The starting design is an 84-residue minibinder that lays two helices against an alpha/beta hydrolase from an unclassified Bacteriovorax.

Target sequence: MTHIETKIQTDLPLKYLSQSSPNSAGKPMIIFLHGLGSDEADLFELKNEFPQDYTFISVRAPLDFFNGYQWYQKSDMASEAIQANDVRSSTKLILEFIPAAIKKYQTDSSKVILIGFSQGGIMNYEIGLNHPEAVRGIASLSGKILPSTKVKINVQLDLKKINIFIGHGTHDDVVPFAESVTASELLGKISTTMEFHSYDRLGHSINMTELADLKNWVSRILK

Starting binder: MEKIDEIVKRFFEFVREFFREYRSLLKELIEAAKEERESGDPEDRFHARFLARKAMRMSRRLVEAFKKFLREMEEEEEREEEEE

A model of the two together, with the target as the first chain:
């Protein structure tokens, strides 16, 4: 029997929604990270595209943004120092959340995948590139690599083991497509398991083609 | 008046970011609805419904943002009147 928590849960370092079943023990865990001004409900429906014996978590970002939530205050709304501090603080919460969720749901600790959109995808780069031991893979959907993330990249870490999915619409006017081209070029020099998927005429959104590619990527990296 | 200005600034920042995503979502929903009508394929129907539910959630969030804005403006105006 699948157990779906329809109310926000607060017993871990971040608030979240979850779905698991008796068959989920020892199986992979997928954690969804929403974008700026959104919440934990936004990406949670994506769970329906994956094997239903996985554990699915959708986390709420820790900072308010009017009546939604954010992972960090953008530098053009606050400052570079505030943005960097918020990124560091949110990263700490995500890194504390992951092992606590693994313990709670008894999932396979080697098979954690983060899927993030926009600001959530930006946070996934920070986790995957600067804390590659925390996850099997990260998907950054319509995201970018922050300068603060890039300068911390330690090339002595084995970044070839982290699996990276980059998805981006060519007509994105919120996070320009060029940001993913730049990310792909950087990661091509330091990661051999990165996939870059562009979606013609797609704006700042997720379409069915991207969702299919994401589903196939998850299947490949969890084998 | 600085408190009023801050409420307006936070609301404007939210609305600005909201519509950047919402515009793209509506375009994708329109395209998905056309594909469902033309194909009748269950997968196309699922995709269109997924996007419609997301649009509904975003619309509800916008309504609640307007309610929050009006409430905060009224509360701040009352506070300013009491200080007079």
């Amino acid at each position: 029997m699948t157990h779906i928590e329809t109310k926000i849960q607060t017993d871990l370092p971040l608030k979240y929604l979850s779905q698991s079943s008796p068959n989920s023990a020892g199986k992979p865990m997928i954690i969804f990270l929403h974008g700026l001004g959104s919440d934990e409900a936004d990406l949670f429906e994506l769970k329906n595209e994956f094997p239903q014996d996985y554990t699915f978590i959708s986390v709420r970002a820790p900072l308010d943004f009017f009546n939604g939530y954010q992972w960090y205050q953008k530098s053009d709304m606050a400052s570079e120092a505030i943005q960097a501090n918020d990124v560091r603080s949110s990263t700490k919460l995500i890194l504390e959340f992951i092992p606590a969720a693994i313990k709670k749901y008894q999932t396979d600790s080697s098979k954690v995948i983060l899927i993030g959109f926009s600001q959530g995808g930006i946070m996934n780069y920070e986790i995957g590139l600067n804390h590659p031991e925390a996850v099997r893979g990260i998907a950054s959907l319509s995201g970018k690599i922050l300068p603060s993330t890039k300068v911390k990249i330690n090339v002595q870490l084995d970044l070839k083991k982290i699996n990276i999915f980059i998805g981006h619409g060519t007509h994105d006017d919120v996070v320009p497509f060029a940001e993913s081209v730049t990310a792909s070029e950087l990661l091509g020099k330091i990661s051999t398991t990165m996939e870059f998927h562009s979606y013609d005429r797609l704006g700042h959104s997720i379409n069915m083609t991207e969702l299919a590619d994401l589903k196939n990527w998850v299947s490949r990296i969890l084998k | 008046m600085e408190k009023i200005d801050e409420i307006v600034k936070r609301f404007f920042e939210f609305v600005r970011e909201f519509f950047r995503e919402y515009r793209s979502l509506l375009k994708e929903l329109i395209e998905a609805a056309k594909e469902e009508r033309e194909s009748g394929d269950p997968e196309d129907r699922f995709h269109a419904r997924f996007l419609a539910r997301k649009a509904m959630r975003m619309s509800r969030r916008l309504v609640e943002a307007f309610k929050k804005f009006l409430r905060e403006m009224e509360e701040e105006e009352e506070r300013e009147e009491e200080e007079e």

Both helices meet the target's loop at Phe66, surrounding it with binder residues that include Phe11, Phe14, Ala65 and Phe69. The first helix also reaches the loop around target His204, while the second pairs basic side chains with target Asp39, Asp42 and Glu45. All structures and outcomes here are computed, and none has been confirmed by experiment.

## Step 1: Glu21Pro and Glu28Gly

Binder Glu21 rests on target Phe117, close to the like-charged Asp42, and binder Glu28 touches target Leu202. Together, Glu21Pro and Glu28Gly are expected to weaken binding greatly. Pro21 only grazes target Val174 and His204, and Gly28 makes no lasting contact. Either residue could destabilize the helix, and both are discarded.

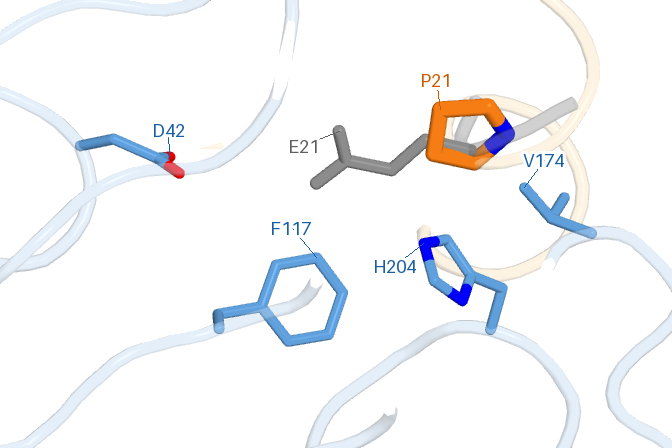
Glu21Pro, with the old side chain gray, the new one orange, and target Asp42, Phe117, Val174 and His204 blue. These views use one predicted model apiece and draw its polar contacts as dashes; only those that persist from model to model count as bonds in the text.

## Step 2: Phe46Tyr and Ala65Phe

Binder Phe46 skims target Asn48 and Glu49, while Ala65 lies against target Phe66. Carrying Phe46Tyr and Ala65Phe, the binder forms a predicted interaction far weaker than the starting design's. Tyr46 hydrogen-bonds to target Glu49, but binder Phe11, Glu13 and Phe14 lose contacts with the target's Phe65–Phe66 pair. The new ring at position 65 may crowd them, although this step cannot separate the mutations.

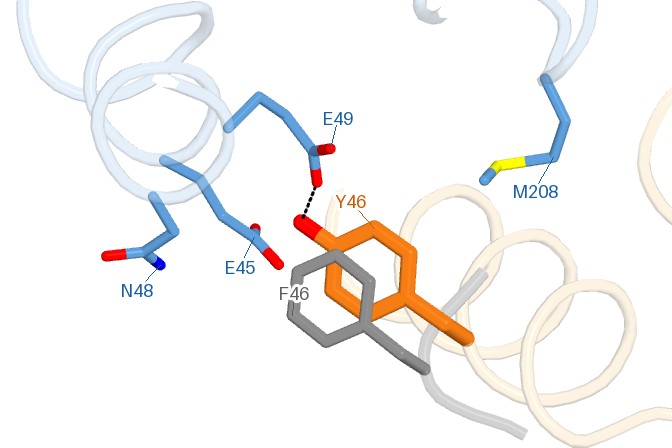
Phe46Tyr beside target Glu45, Asn48, Glu49 and Met208.

## Step 3: Arg20Lys and Glu28Asp

Binder Arg20 touches target Val174 near the like-charged Lys74, and Glu28 leans on target Leu202. With Arg20Lys and Glu28Asp in place, the modelled binder plausibly binds better. Asp28 hydrogen-bonds to target Ser205 and the Gly203 backbone, Lys20 leaves Val174, and binder Lys27 gains a salt bridge to target Asp173. The shorter acid may fit this loop better, though neither mutation is tested alone. Both are carried forward.

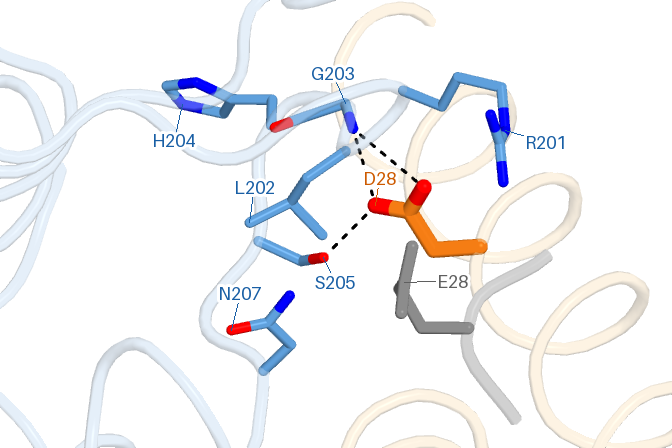
Glu28Asp beside target Leu202, Gly203, His204 and Ser205.

## Step 4: Phe14Asp

Binder Phe14 nestles against target Phe65 and Phe66. Phe14Asp is expected to weaken binding sharply. Asp14 still touches both rings, but binder Glu17 loses target Leu36. A small charged group is probably a poor substitute for aromatic packing.

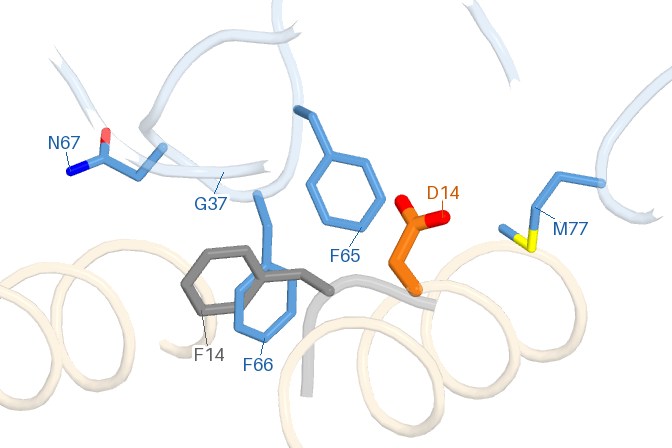
Phe14Asp beside target Phe65, Phe66 and Met77.

## Step 5: Ala65Trp

Binder Ala65 offers only a methyl side chain to target Phe66. Carrying Ala65Trp, the binder is predicted to interact far more weakly than the best design so far. No reliable bound arrangement emerges, so crowding by the large indole remains an inference.

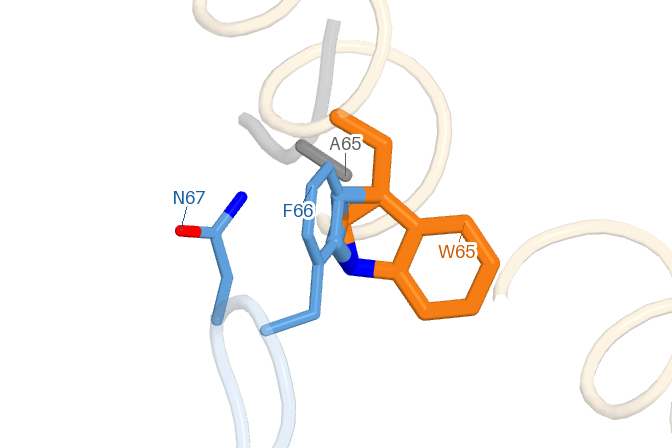
Ala65Trp with target Phe66 and Asn67.

## Step 6: Phe50Met and Ala65Ile

Binder Phe50 lies across target Glu45 and Leu46, and Ala65 adjoins target Phe66. With Phe50Met and Ala65Ile in place, predicted binding is much worse. The complex is too uncertain for contacts to be read. Bulk at position 65 is again a suspect, but losing the Phe50 ring may also matter.

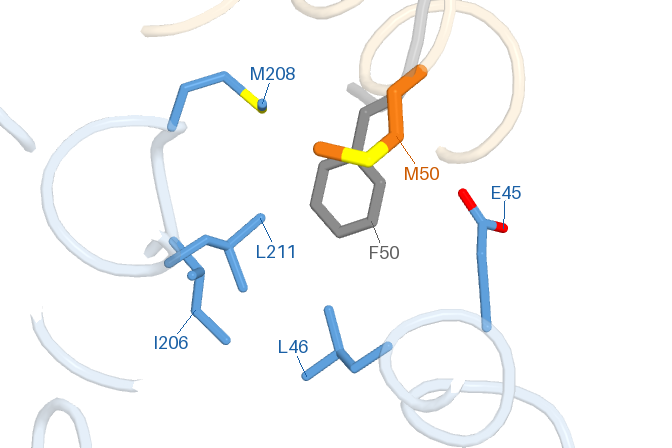
Phe50Met with target Glu45, Leu46, Ile206, Met208 and Leu211.

## Step 7: His47Tyr and Phe50Ile

Binder His47 contacts target Asn207 and Met208, while Phe50 covers target Glu45 and Leu46. His47Tyr with Phe50Ile is expected to leave binding about as it is. Tyr47 keeps both partners, Ile50 merely brushes Met208, and binder Arg53 and Lys54 lose salt bridges. The contacts do not explain why these losses cost so little. Neither mutation is kept.

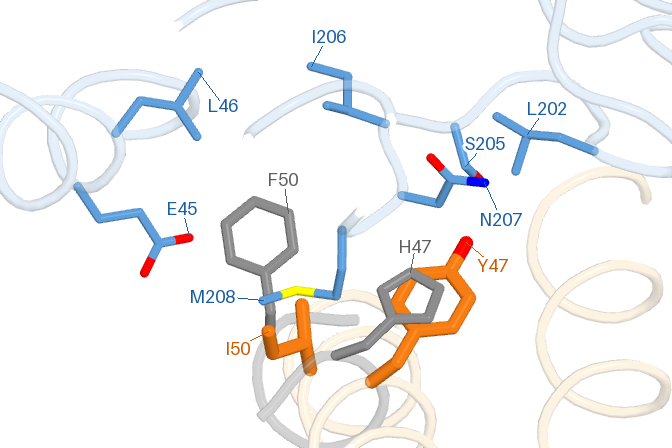
His47Tyr and Phe50Ile beside target Glu45, Leu46, Asn207 and Met208.

## Step 8: Lys54Arg

Binder Lys54 makes a salt bridge with target Asp42. Carrying Lys54Arg, the binder forms a weaker computed interaction than the best design so far. The bridge survives, but binder Arg61 trades contacts with target Asp39 and Asn67 for a hydrogen bond to Ser38. The larger guanidinium group may disturb this polar network.

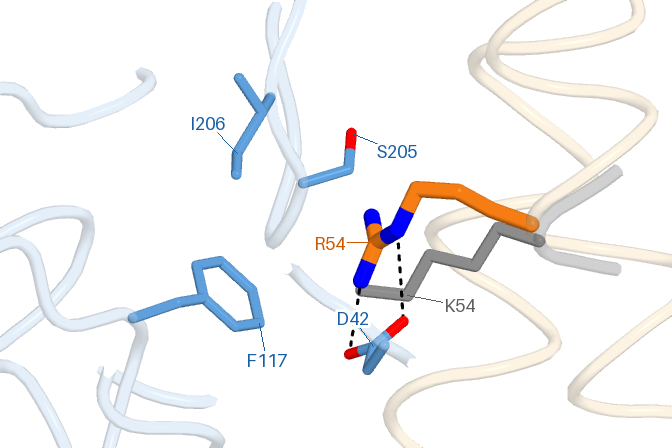
Lys54Arg beside target Asp42, Phe117, Ser205 and Ile206.

## Step 9: His47Ile

Binder His47 sits against target Asn207 and Met208. With His47Ile in place, the binder is predicted to bind better. Ile47 keeps both contacts and adds target Ile206, suggesting that a branched hydrocarbon suits this partly nonpolar patch. Binder Glu43 gains a salt bridge to target Lys215, while binder Lys27 loses its own to Asp173. The mutation is carried forward.

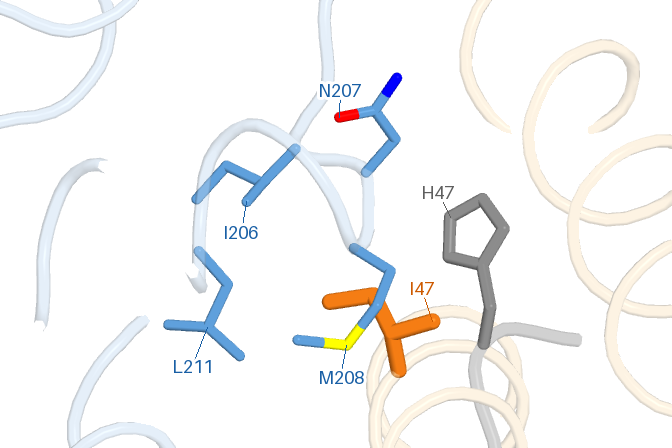
His47Ile beside target Ile206, Asn207, Met208 and Leu211.

## Step 10: Phe14Asp and Val63Ala

Binder Phe14 meets target Phe65 and Phe66, whereas Val63 has no persistent target contact. Phe14Asp with Val63Ala is expected to weaken binding greatly. Ala63 likewise stays clear, and binder Glu17 loses target Leu36, Phe65 and Met77. Given step 4, the aspartate probably suffices to explain the decline.

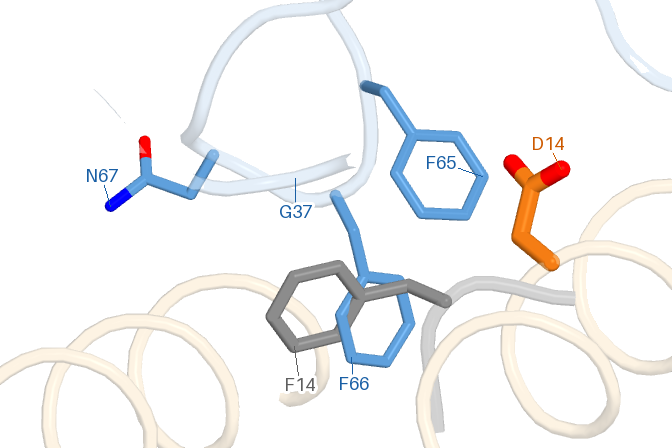
Phe14Asp beside target Gly37, Phe65, Phe66 and Asn67.

## Step 11: Glu43Ala

Binder Glu43 touches target Met208 and pairs with Lys215, but lies near the target's acidic Glu49. Carrying Glu43Ala, the binder roughly matches the best design so far in predicted affinity. Ala43 retains only Met208, so the lost attraction and the relieved repulsion may cancel. Glu43 stays.

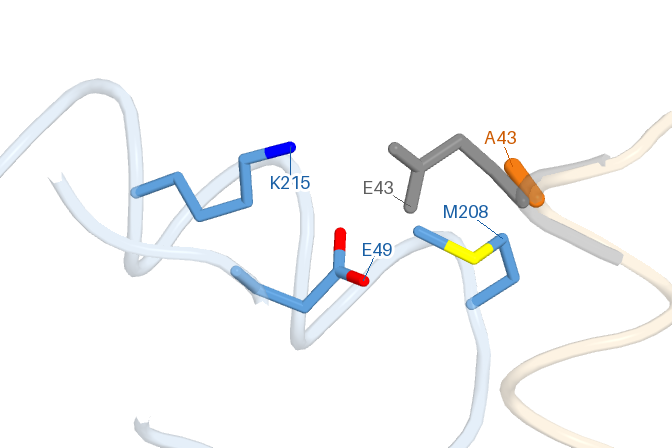
Glu43Ala beside target Glu49, Met208 and Lys215.

## Step 12: Phe14Asp

Phe14Asp is now made alone in the design containing Ile47, replacing the ring that meets target Phe65 and Phe66. With it in place, modelled binding is far worse. Binder Val15, Phe18 and Leu62 gain contact with target Phe66, but apparently cannot stand in for Phe14.

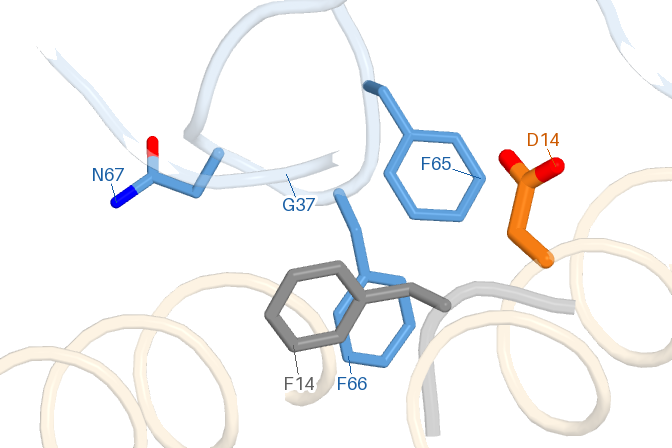
Phe14Asp with target Phe65, Phe66 and Asn67.

## Step 13: Phe14Asp and Glu64Asp

Binder Phe14 adjoins the target's aromatic pair, and Glu64 scarcely reaches target Asn67. Phe14Asp with Glu64Asp is expected to weaken binding severely. Asp64 gains a hydrogen bond to Asn67, but any benefit seems outweighed by the missing ring.

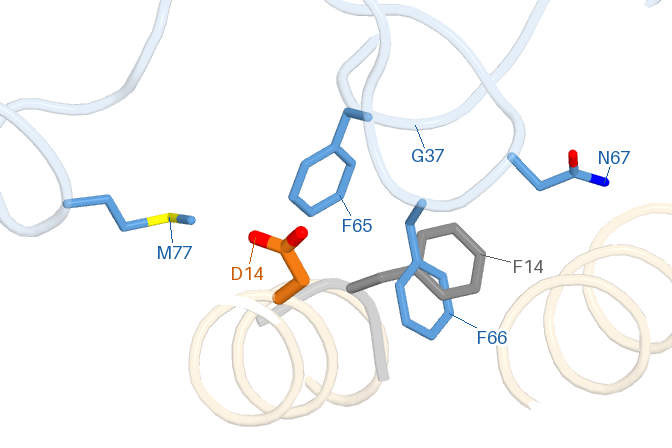
Phe14Asp with target Gly37, Phe65, Phe66, Asn67 and Met77.

## Step 14: Phe14Leu

Phe14Leu exchanges the binder's ring against target Phe65 and Phe66 for an aliphatic side chain. Carrying it, the binder forms a far weaker predicted interaction than the best design so far. Leu14 touches both rings, yet binder Glu17 loses target Phe65 and Met77. The position appears to need phenylalanine's size or flat aromatic face, beyond simple hydrophobicity.

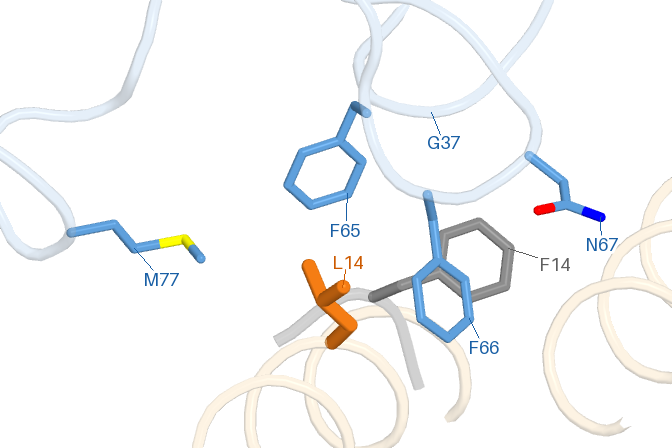
Phe14Leu beside target Phe65, Phe66 and Met77.

## Step 15: Lys68Met

Binder Lys68 runs alongside target Phe66 and Asn67. With Lys68Met in place, the modelled binder plausibly binds about as well. Met68 preserves both contacts, suggesting that they depend on the long side chain more than on its charge. Lys68 is retained.

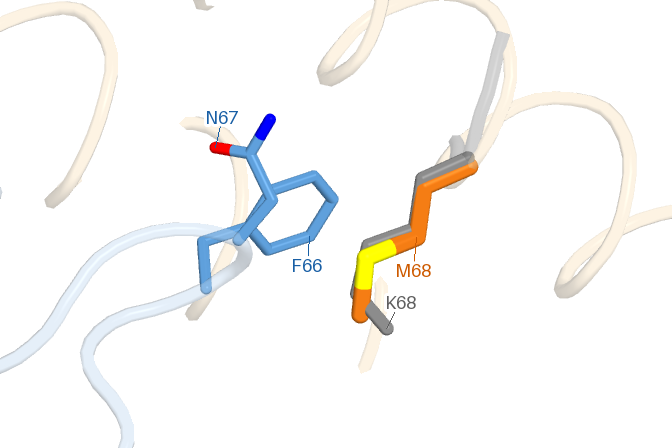
Lys68Met beside target Phe66 and Asn67.

## Step 16: Phe11Lys and Arg53Lys

Binder Phe11 rests on target Phe66, and Arg53 forms a salt bridge with target Glu45. Phe11Lys with Arg53Lys is expected to weaken binding. Both lysines keep those contacts, but binder Phe50 loses target Glu45, and Glu43 loses its bridge to target Lys215. A charge in the aromatic cluster may be responsible, though the mutations are not tested separately.

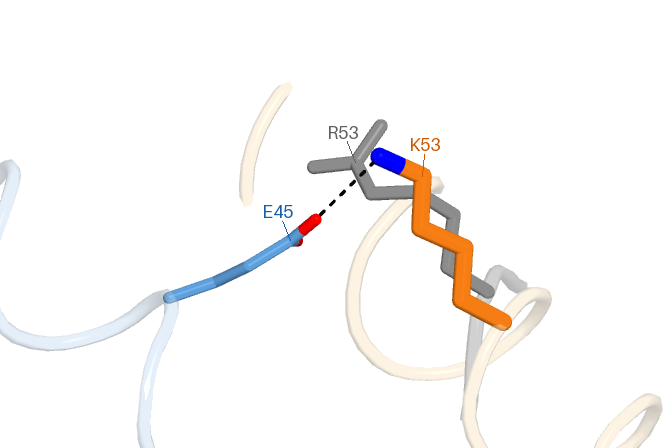
Arg53Lys beside target Glu45.

## The resulting design and the target's preferences

The best design overall comes from step 9 and carries Arg20Lys, Glu28Asp and His47Ile. It is predicted to bind far better than the starting design, with a confidently modelled interface.

Final binder: MEKIDEIVKRFFEFVREFFKEYRSLLKDLIEAAKEERESGDPEDRFIARFLARKAMRMSRRLVEAFKKFLREMEEEEEREEEEE

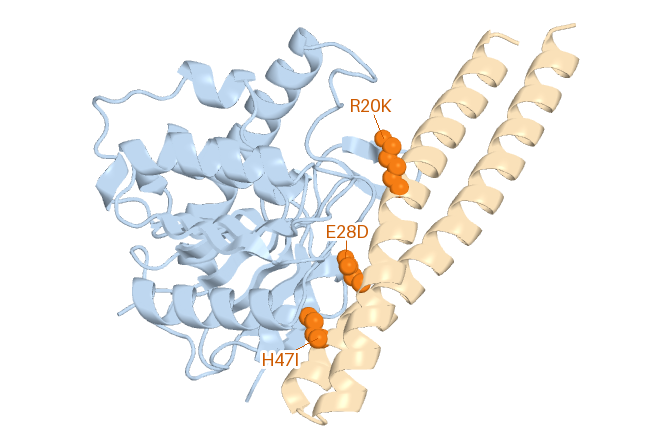
The final complex, with the target pale blue, the binder pale orange, and the side chains changed by Arg20Lys, Glu28Asp and His47Ile as orange spheres.

Around target Phe65 and Phe66, the predictions favor phenylalanine at binder position 14, a small alanine at 65 and, less certainly, phenylalanine at 11. Along the target's stretch from Gly203 to Met208, they favor a branched hydrophobic isoleucine at 47 and a short hydrogen-bond acceptor at 28, the latter tested only alongside Lys20. Target Asp39, Asp42 and Glu45 are met by basic binder residues at 53, 54, 57 and 61, with lysine preferred over arginine at 54.

Binder positions 43 and 68 can lose their charges at little predicted cost. The changes to avoid are removing the ring at 14, adding bulk at 65 and, probably, placing proline or glycine within the first helix.